Changing an antibody Fv against a Cryobacterium DUF3499 protein

The target is a small DUF3499 family protein from Cryobacterium. The site spans a loop near its N terminus, a hydrophobic patch on its strands and an arginine-bearing helix. All structures here are predicted, and the binding outcomes are computed from them rather than measured.

Target sequence: MTFRPCSRVACLEPSVATLTFDYGESLAVLGPLSGRKEPHSFDLCSRHAERTRAPQGWQLMRHRLLADDPDSVR

Starting Fv: VH: QVQLLQGGAGLLKPSETLSLTCAVYGGSYTLLSMSWIRQPPGKGLEWIGEIENGVPPNYNPSLESRISISVDTSKNQVFLRVRFVTAADTAVYFCSGEFLSFSPSENLVIWGQGTMVTVSS VL: DIVMTQSPLSLPVTPGEPASISCRSSQSLLRYGGLVGLVWYLQKPGQAPHLLIYLASRRASGVPGRFSGSGSGTDFTLKISRVEVEDVGVYYCMQVFQYPYTFGQGTKLEIK

Co-folded model of the target and the binder:
């Protein structure tokens, strides 16, 4: 049972990460799936989280190491 | 705002190769996938294939031997080639992209306006 | 390939009345974990299709609340609670459960 699906419309996988934005710093942060749905955020499955890249003018900070405990939280 | 601009030749003779482009411009985004869909005049939609960044394309098996989809990330362009065209390939060809928009309140799915491709006899 | 079958293929309606469009898949679109690989598009006359519903029941951004989708196995329904003139066009269901992705034949909604 999955509460929050991946934000890609055609993706049928559960989310494991949340992408959020600091517009003042042009910083995107990819961290563990947030405890609840955040406004102006994307929830991503493992595959799409790994393949997210920042566009020109933005930085992407990856907060969580998947190797630490990828299976314990969803 | 993210937009898709389609290009490429729209009139072909049988046996020629169809080459279409789909350029992504505007906005701040990550492209998650690009798909090609076609629609023969007066008929329904047919999925041709899709490409995700870093993954080999997936093609409709009915066309797989004749098509290729590729991406040039340096130019933000996605390409469709269809070899050995016949009259059955006459259709409007659409590109459709799924995006993570870095701008607030934007649609995640954007379609191009379509390119009419006619294969004459 | 998963065959998607829509009914009716033509749907004349009077504005203000409800409309219902059926889509049936040749196999279940339910993924382990409860997600459903069914999408609805509307193609208005002269336009590219645009997304209405994904995961069978979730409205895309900007889609009016009068549109709703349901279904979880092989039988899916798109409902419009009160049809507006702007709703005319061809409605397509599409499965995104497995490659190749496939569309239904389309349902042409028109004002009678």
């Amino acid at each position: 049972m999955t509460f929050r699906p991946c934000s890609r419309v055609a993706c049928l996988e559960p989310s494991v990460a949340t992408l959020t934005f600091d517009y003042g710093e042009s910083l995107a942060v990819l961290g563990p799936l947030s405890g609840r749905k955040e406004p102006h955020s994307f929830d991503l499955c493992s595959r799409h989280a790994e393949r997210t890249r920042a566009p020109q003018g933005w930085q992407l900070m990856r907060h969580r190491l998947l190797a630490d405990d990828p299976d314990s939280v969803r | 705002q993210v937009q898709l601009l389609q290009g490429g030749a729209g009139l072909l003779k049988p046996s020629e190769t169809l080459s279409l482009t789909c350029a992504v411009y505007g906005g701040s985004y990550t492209l998650l996938s690009m798909s090609w869909i076609r629609q023969p005049p007066g008929k329904g939609l047919e999925w041709i294939g899709e490409i995700e960044n870093g993954v080999p394309p997936n093609y409709n098996p009915s066309l797989e031997s004749r098509i290729s989809i590729s991406v040039d990330t340096s130019k933000n362009q996605v390409f469709l080639r269809v070899r050995f065209v016949t009259a059955a390939d006459t259709a409007v060809y659409f590109c459709s992209g799924e995006f993570l928009s870095f701008s607030p309140s934007e649609n995640l799915v954007i379609w191009g306006q379509g390119t009419m491709v006619t294969v004459s006899s | 390939d998963i065959v998607m079958t829509q009914s009716p293929l033509s749907l004349p309606v009077t504005p203000g009345e409800p409309a219902s469009i059926s889509c049936r898949s040749s196999q279940s679109l339910l993924r382990y974990g409860g997600l459903v690989g069914l999408v609805w598009y509307l193609q208005k006359p002269g336009q590219a299709p645009h997304l209405l519903i994904y995961l069978a029941s979730r409205r895309a951004s900007g889609v009016p609340g009068r549109f709703s989708g349901s279904g979880s196995g092989t039988d899916f329904t798109l409902k419009i609670s009160r049809v507006e003139v702007e709703d005319v066009g061809v409605y397509y269901c599409m499965q995104v459960f497995q490659y190749p992705y496939t569309f239904g034949q389309g349902t042409k909604l028109e004002i009678k």

Numbering runs sequentially along each chain rather than by an antibody scheme. Binder residues are labelled heavy or light, and all others belong to the target.

At the start, heavy E50, E52 and E98 form salt bridges with target R8. Heavy L100 and F102 cover the hydrophobic patch, while the light chain lies along target P5, V9, A10 and L12. Each variant is made from the running best and compared with it.

1. Light F97L changes a CDR-L3 phenylalanine that only grazes target L12. With it applied, predicted binding is maintained. The leucine is just as marginal a neighbour of L12, which suggests that the aromatic ring contributes little here. The starting design remains the running best.

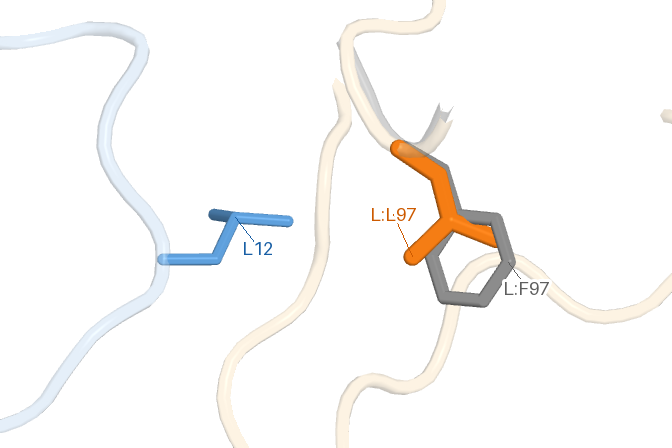
Light F97L beside target L12, with the old side chain gray, the new one orange and the target blue. Throughout, dashed lines are the polar contacts of just the one model drawn; the text goes by what most predictions agree on, which may be fewer bonds.

2. Heavy L100Y/V109E changes two CDR-H3 residues: the leucine rests against target F42 and L44, and the valine against V9. Following these changes, predicted binding is reduced. The tyrosine meets L19 and F42, and the glutamate hardly reaches V9. Among other shifts, heavy E50 loses its salt bridge to R8. A charge beside a hydrophobic side chain and a bulkier ring on the patch are both plausible costs. Neither change is kept.

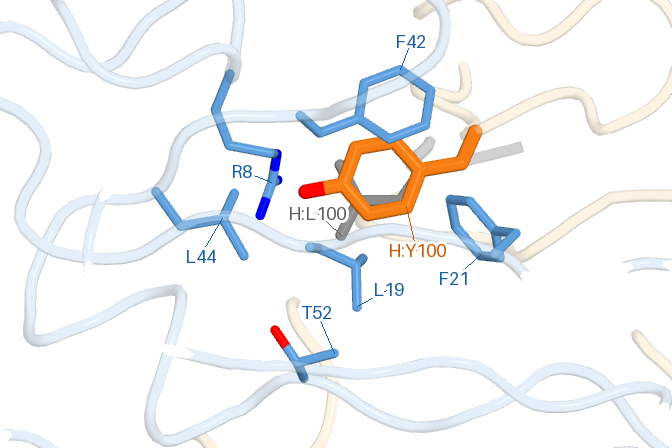
Heavy L100Y among target R8, L19, F21, F42, L44 and T52.

3. Heavy S33Q/light G33M replaces a CDR-H1 serine that hydrogen-bonds to target R8 and a CDR-L1 glycine that brushes M1 and T2. Predicted binding after the pair: unchanged, tentatively. The glutamine lies against R8 without the hydrogen bond, and the methionine reaches F3 and P14. A loss and a gain may cancel, or both may be minor. The pair is set aside.

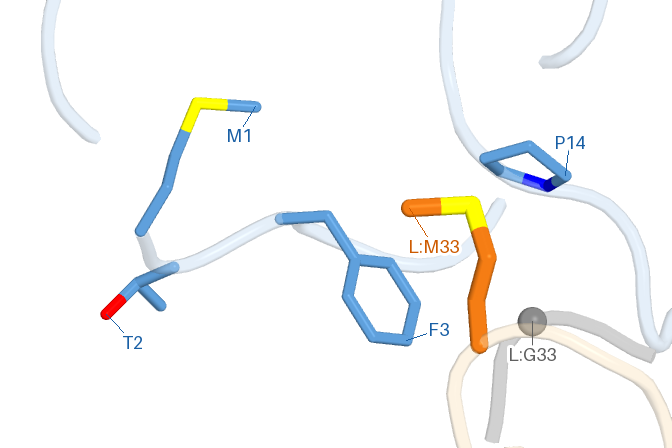
Light G33M with target M1, T2, F3 and P14.

4. Heavy N53R changes a CDR-H2 asparagine in faint contact with target R51 and R53. There is reason to expect that it makes binding neither stronger nor weaker. The new residue makes a backbone hydrogen bond with R51 but brings its positive charge close to target R53, so repulsion may offset the bond. The asparagine stays.

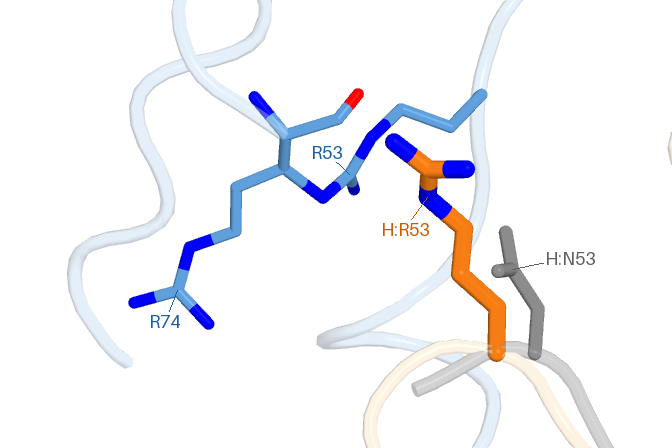
Heavy N53R with target R53 and R74.

5. Heavy T30P/S101T changes a CDR-H1 threonine bonded to the backbone of target R53 and a CDR-H3 serine that skims F42. If both changes are made, binding is predicted to be far poorer. The Fv cannot be placed reliably, so there are no new contacts to interpret. Proline restricts the backbone and threonine adds a branch close to it, so either could distort its loop. Both are dropped.

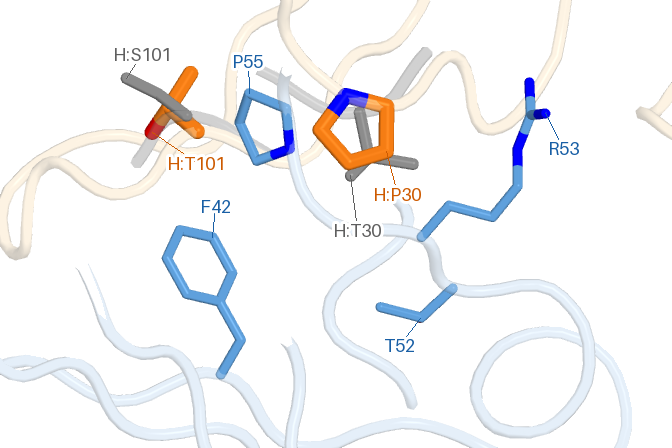
Heavy T30P/S101T with target F42, T52, R53 and P55.

6. Heavy S101F/S103I replaces the serines flanking heavy F102, which lightly touch target F42 and Y23 respectively. With these applied, modelled binding is greatly reduced, and no dependable bound arrangement emerges. Small polar residues may be needed to shape the loop that presents heavy F102, even beside a hydrophobic surface. The serines remain.

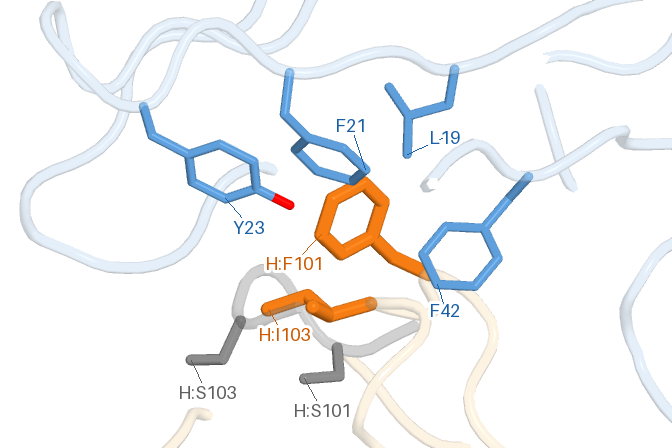
Heavy S101F/S103I laid onto the earlier design's pose, with target L19, F21, Y23 and F42.

7. Heavy S28T/light G37E changes a CDR-H1 serine at the edge of target P55 and W58, and a CDR-L1 glycine that just reaches L12. Following these changes, predicted binding is sharply reduced. The complex is too uncertain for contacts to explain why. A glutamate may not fit where there is only a glycine, but the threonine cannot be cleared of blame. Neither is retained.

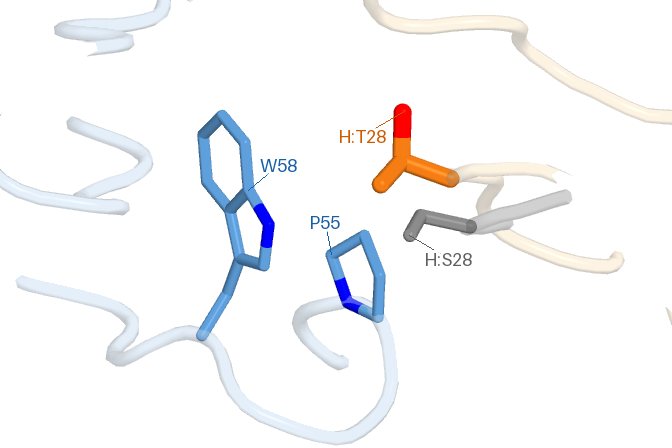
Heavy S28T beside target P55 and W58.

8. Heavy L32I/light L55Y changes two leucines, the first lying against target R8 and the second against P5. Predicted binding after the pair: much reduced. No trustworthy placement is found. Isoleucine branches nearer the backbone and tyrosine is considerably larger, so either might spoil a close fit against the target loop. Both leucines stay.

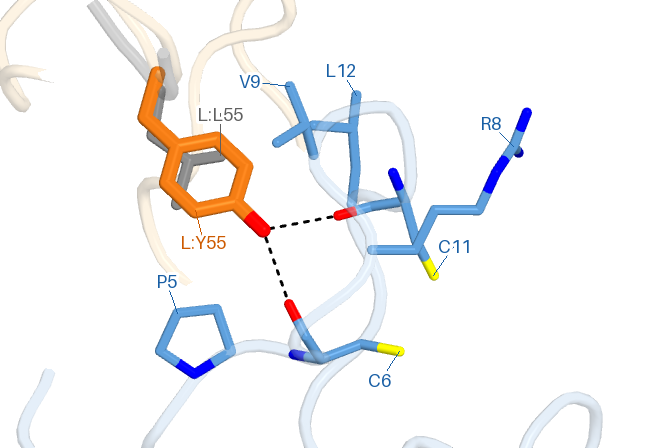
Light L55Y with target P5, C6, R8, V9, C11 and L12.

9. Light V96E changes a CDR-L3 valine that sits against target A10. There is reason to expect that it makes binding far weaker. The Fv's position becomes uncertain, and this time a single change is responsible. Alanine offers a carboxylate no compensating charge, so the cost of stripping water from the glutamate is a likely cause. The valine is kept.

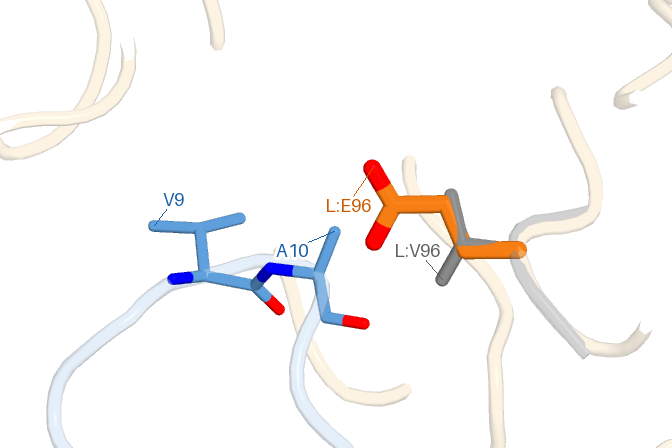
Light V96E laid onto the earlier design's pose, with target V9 and A10.

10. Heavy S28V returns to the serine bordering target P55 and W58. If this change is made, binding is predicted to be better. Valine nestles against Y23, P55 and W58. Heavy F102 gains L19 and F42 while losing A28, and heavy N53 bonds to the backbone of R51, though heavy E98 and L100 each lose some packing. A nonpolar side chain probably suits these rings better than a hydroxyl, which the similarly shaped threonine of variant 7 still carries. This becomes the running best.

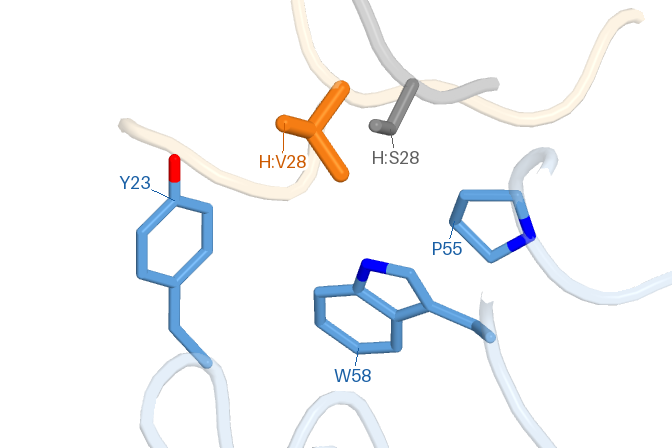
Heavy S28V with target Y23, P55 and W58.

11. Heavy T30I/light L35F changes the threonine bonded to the backbone of target R53 and a CDR-L1 leucine covering P5, L12 and E13. With both applied, predicted binding is enhanced. Isoleucine trades the hydrogen bond for contact with P55, while phenylalanine keeps the leucine's partners and adds F3 and P14. Heavy E52 also gains a hydrogen bond to H48. Broader nonpolar coverage is the likely benefit, though the credit cannot be divided. Both changes join the running best.

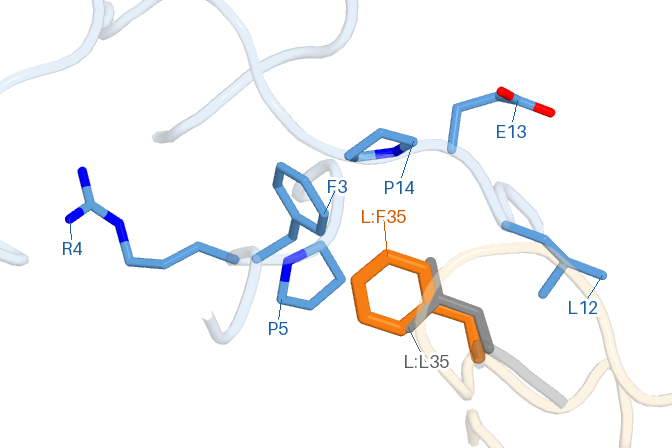
Light L35F with target F3, R4, P5, L12, E13 and P14.

12. Heavy V109G removes a side chain that leans on target V9. Following this change, predicted binding is reduced. Glycine makes no lasting contact, and although heavy E98 regains packing against V9, heavy L100 loses S7 and heavy F102 loses L19 and A28. The valine may both cover V9 and steady CDR-H3, which would also fit variant 2. It stays.

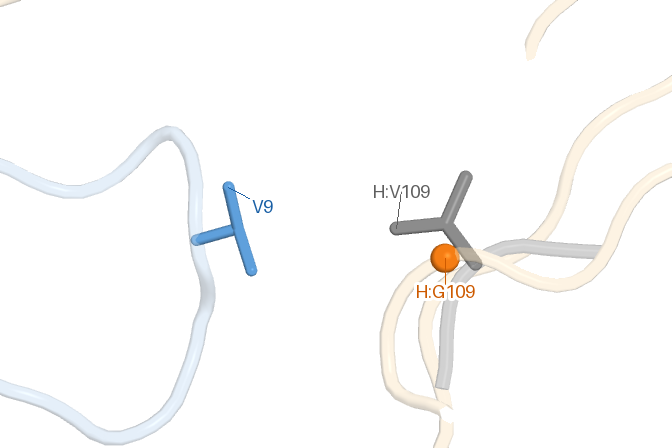
Heavy V109G beside target V9.

13. Heavy P56D/E98D changes a CDR-H2 proline with no persistent target contact, and the CDR-H3 glutamate that pairs with R8 and now bonds to the backbone of V9 and A10. Predicted binding after the pair: improved, tentatively. Heavy D98 keeps the salt bridge and packing with R8 but loses the backbone bonds, heavy D56 makes no stable contact, and heavy N107 gains contact with V9. These contacts do not readily explain the improvement. Both changes are carried into the running best.

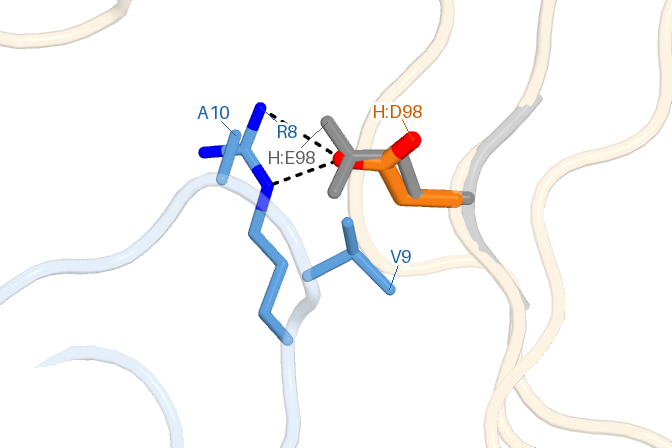
Heavy E98D with target R8, V9 and A10.

14. Heavy N107P/light G33H replaces a CDR-H3 asparagine that bonds to the backbone of target S7 and touches V9, and a glycine now without a consistent partner. There is reason to expect that the pair makes binding neither stronger nor weaker. Proline rests on S7 and F42, histidine reaches F3 and P14, and light R31 loses a salt bridge to E13. New packing may balance the lost polar contacts. Neither change is adopted.

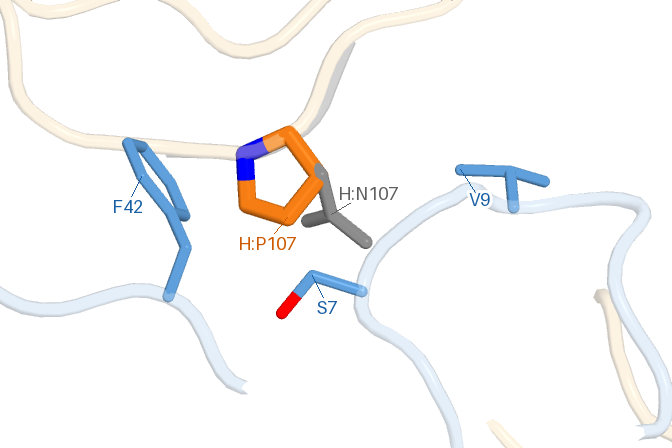
Heavy N107P with target S7, V9 and F42.

15. Heavy S33A removes the hydroxyl from the serine that hydrogen-bonds to target R8. If it is made, binding is expected to be comparable. Alanine simply sits against R8, as glutamine does in variant 3. The hydrogen bond seems dispensable, perhaps because the surrounding acids already hold the arginine. The running best is unchanged.

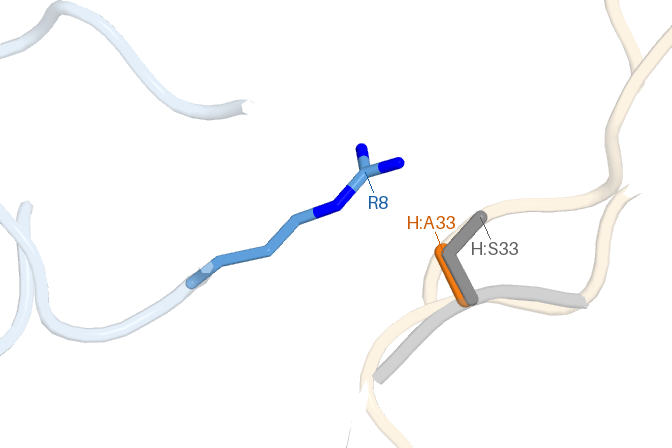
Heavy S33A beside target R8.

16. Heavy N107P, now alone, replaces the asparagine contacting target S7 and V9. With it applied, predicted binding is maintained. Proline again meets S7 and F42, while light L51 loses V9, apparently an even trade. Comparison with variant 14 suggests that light G33H has little net effect there. The asparagine stays.

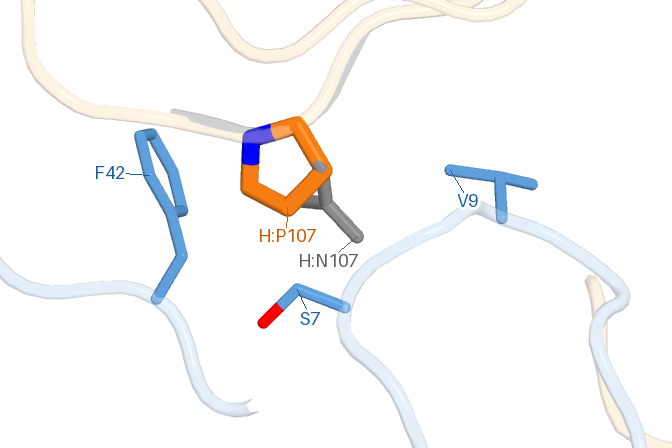
Heavy N107P near target S7, V9 and F42.

The overall best is variant 13, which carries heavy S28V/T30I/P56D/E98D and light L35F. It is predicted to bind far better than the starting design, and its interface is modelled with confidence.

Final Fv: VH: QVQLLQGGAGLLKPSETLSLTCAVYGGVYILLSMSWIRQPPGKGLEWIGEIENGVDPNYNPSLESRISISVDTSKNQVFLRVRFVTAADTAVYFCSGDFLSFSPSENLVIWGQGTMVTVSS VL: DIVMTQSPLSLPVTPGEPASISCRSSQSLLRYGGFVGLVWYLQKPGQAPHLLIYLASRRASGVPGRFSGSGSGTDFTLKISRVEVEDVGVYYCMQVFQYPYTFGQGTKLEIK

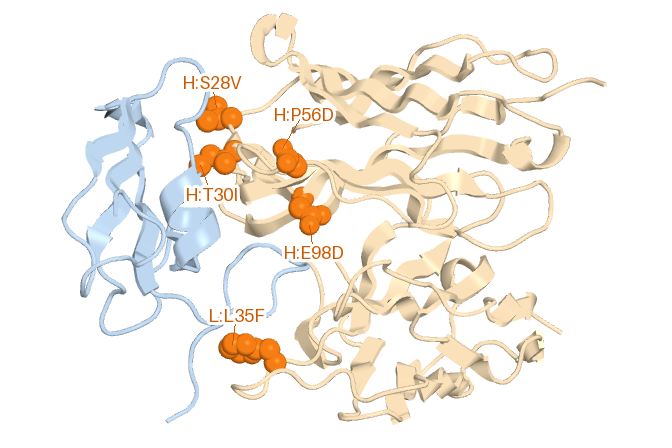
The whole final complex, with the target pale blue, the binder pale orange and side chains that differ from the start as orange spheres.

For this target, the predictions favor an acidic cluster around R8 with nonpolar coverage on either side. Heavy E50, E52 and D98 supply the charge, with heavy E52 also pairing with R47. On one side, the aromatic ring of heavy F102 and the leucine at heavy 100 cover the patch around F21 and F42, and heavy V28 and I30 extend that coverage over P55. Valine at heavy 28 is the only gain traced to a single change. On the other side, light F35 spreads across the target loop, while heavy V109 and light V96 give V9 and A10 compact hydrophobic partners.

The predictions disfavor glutamate at light 96 and removal of the side chain at heavy 109. Paired changes warn, less specifically, against acids at heavy 109 or light 37, proline at heavy 30, larger residues around heavy F102, and reshaping heavy L32 or light L55. Heavy 33, 53 and 107 and light 33 and 97 tolerate the changes tried without evident benefit, so an added contact does not by itself mean stronger predicted binding.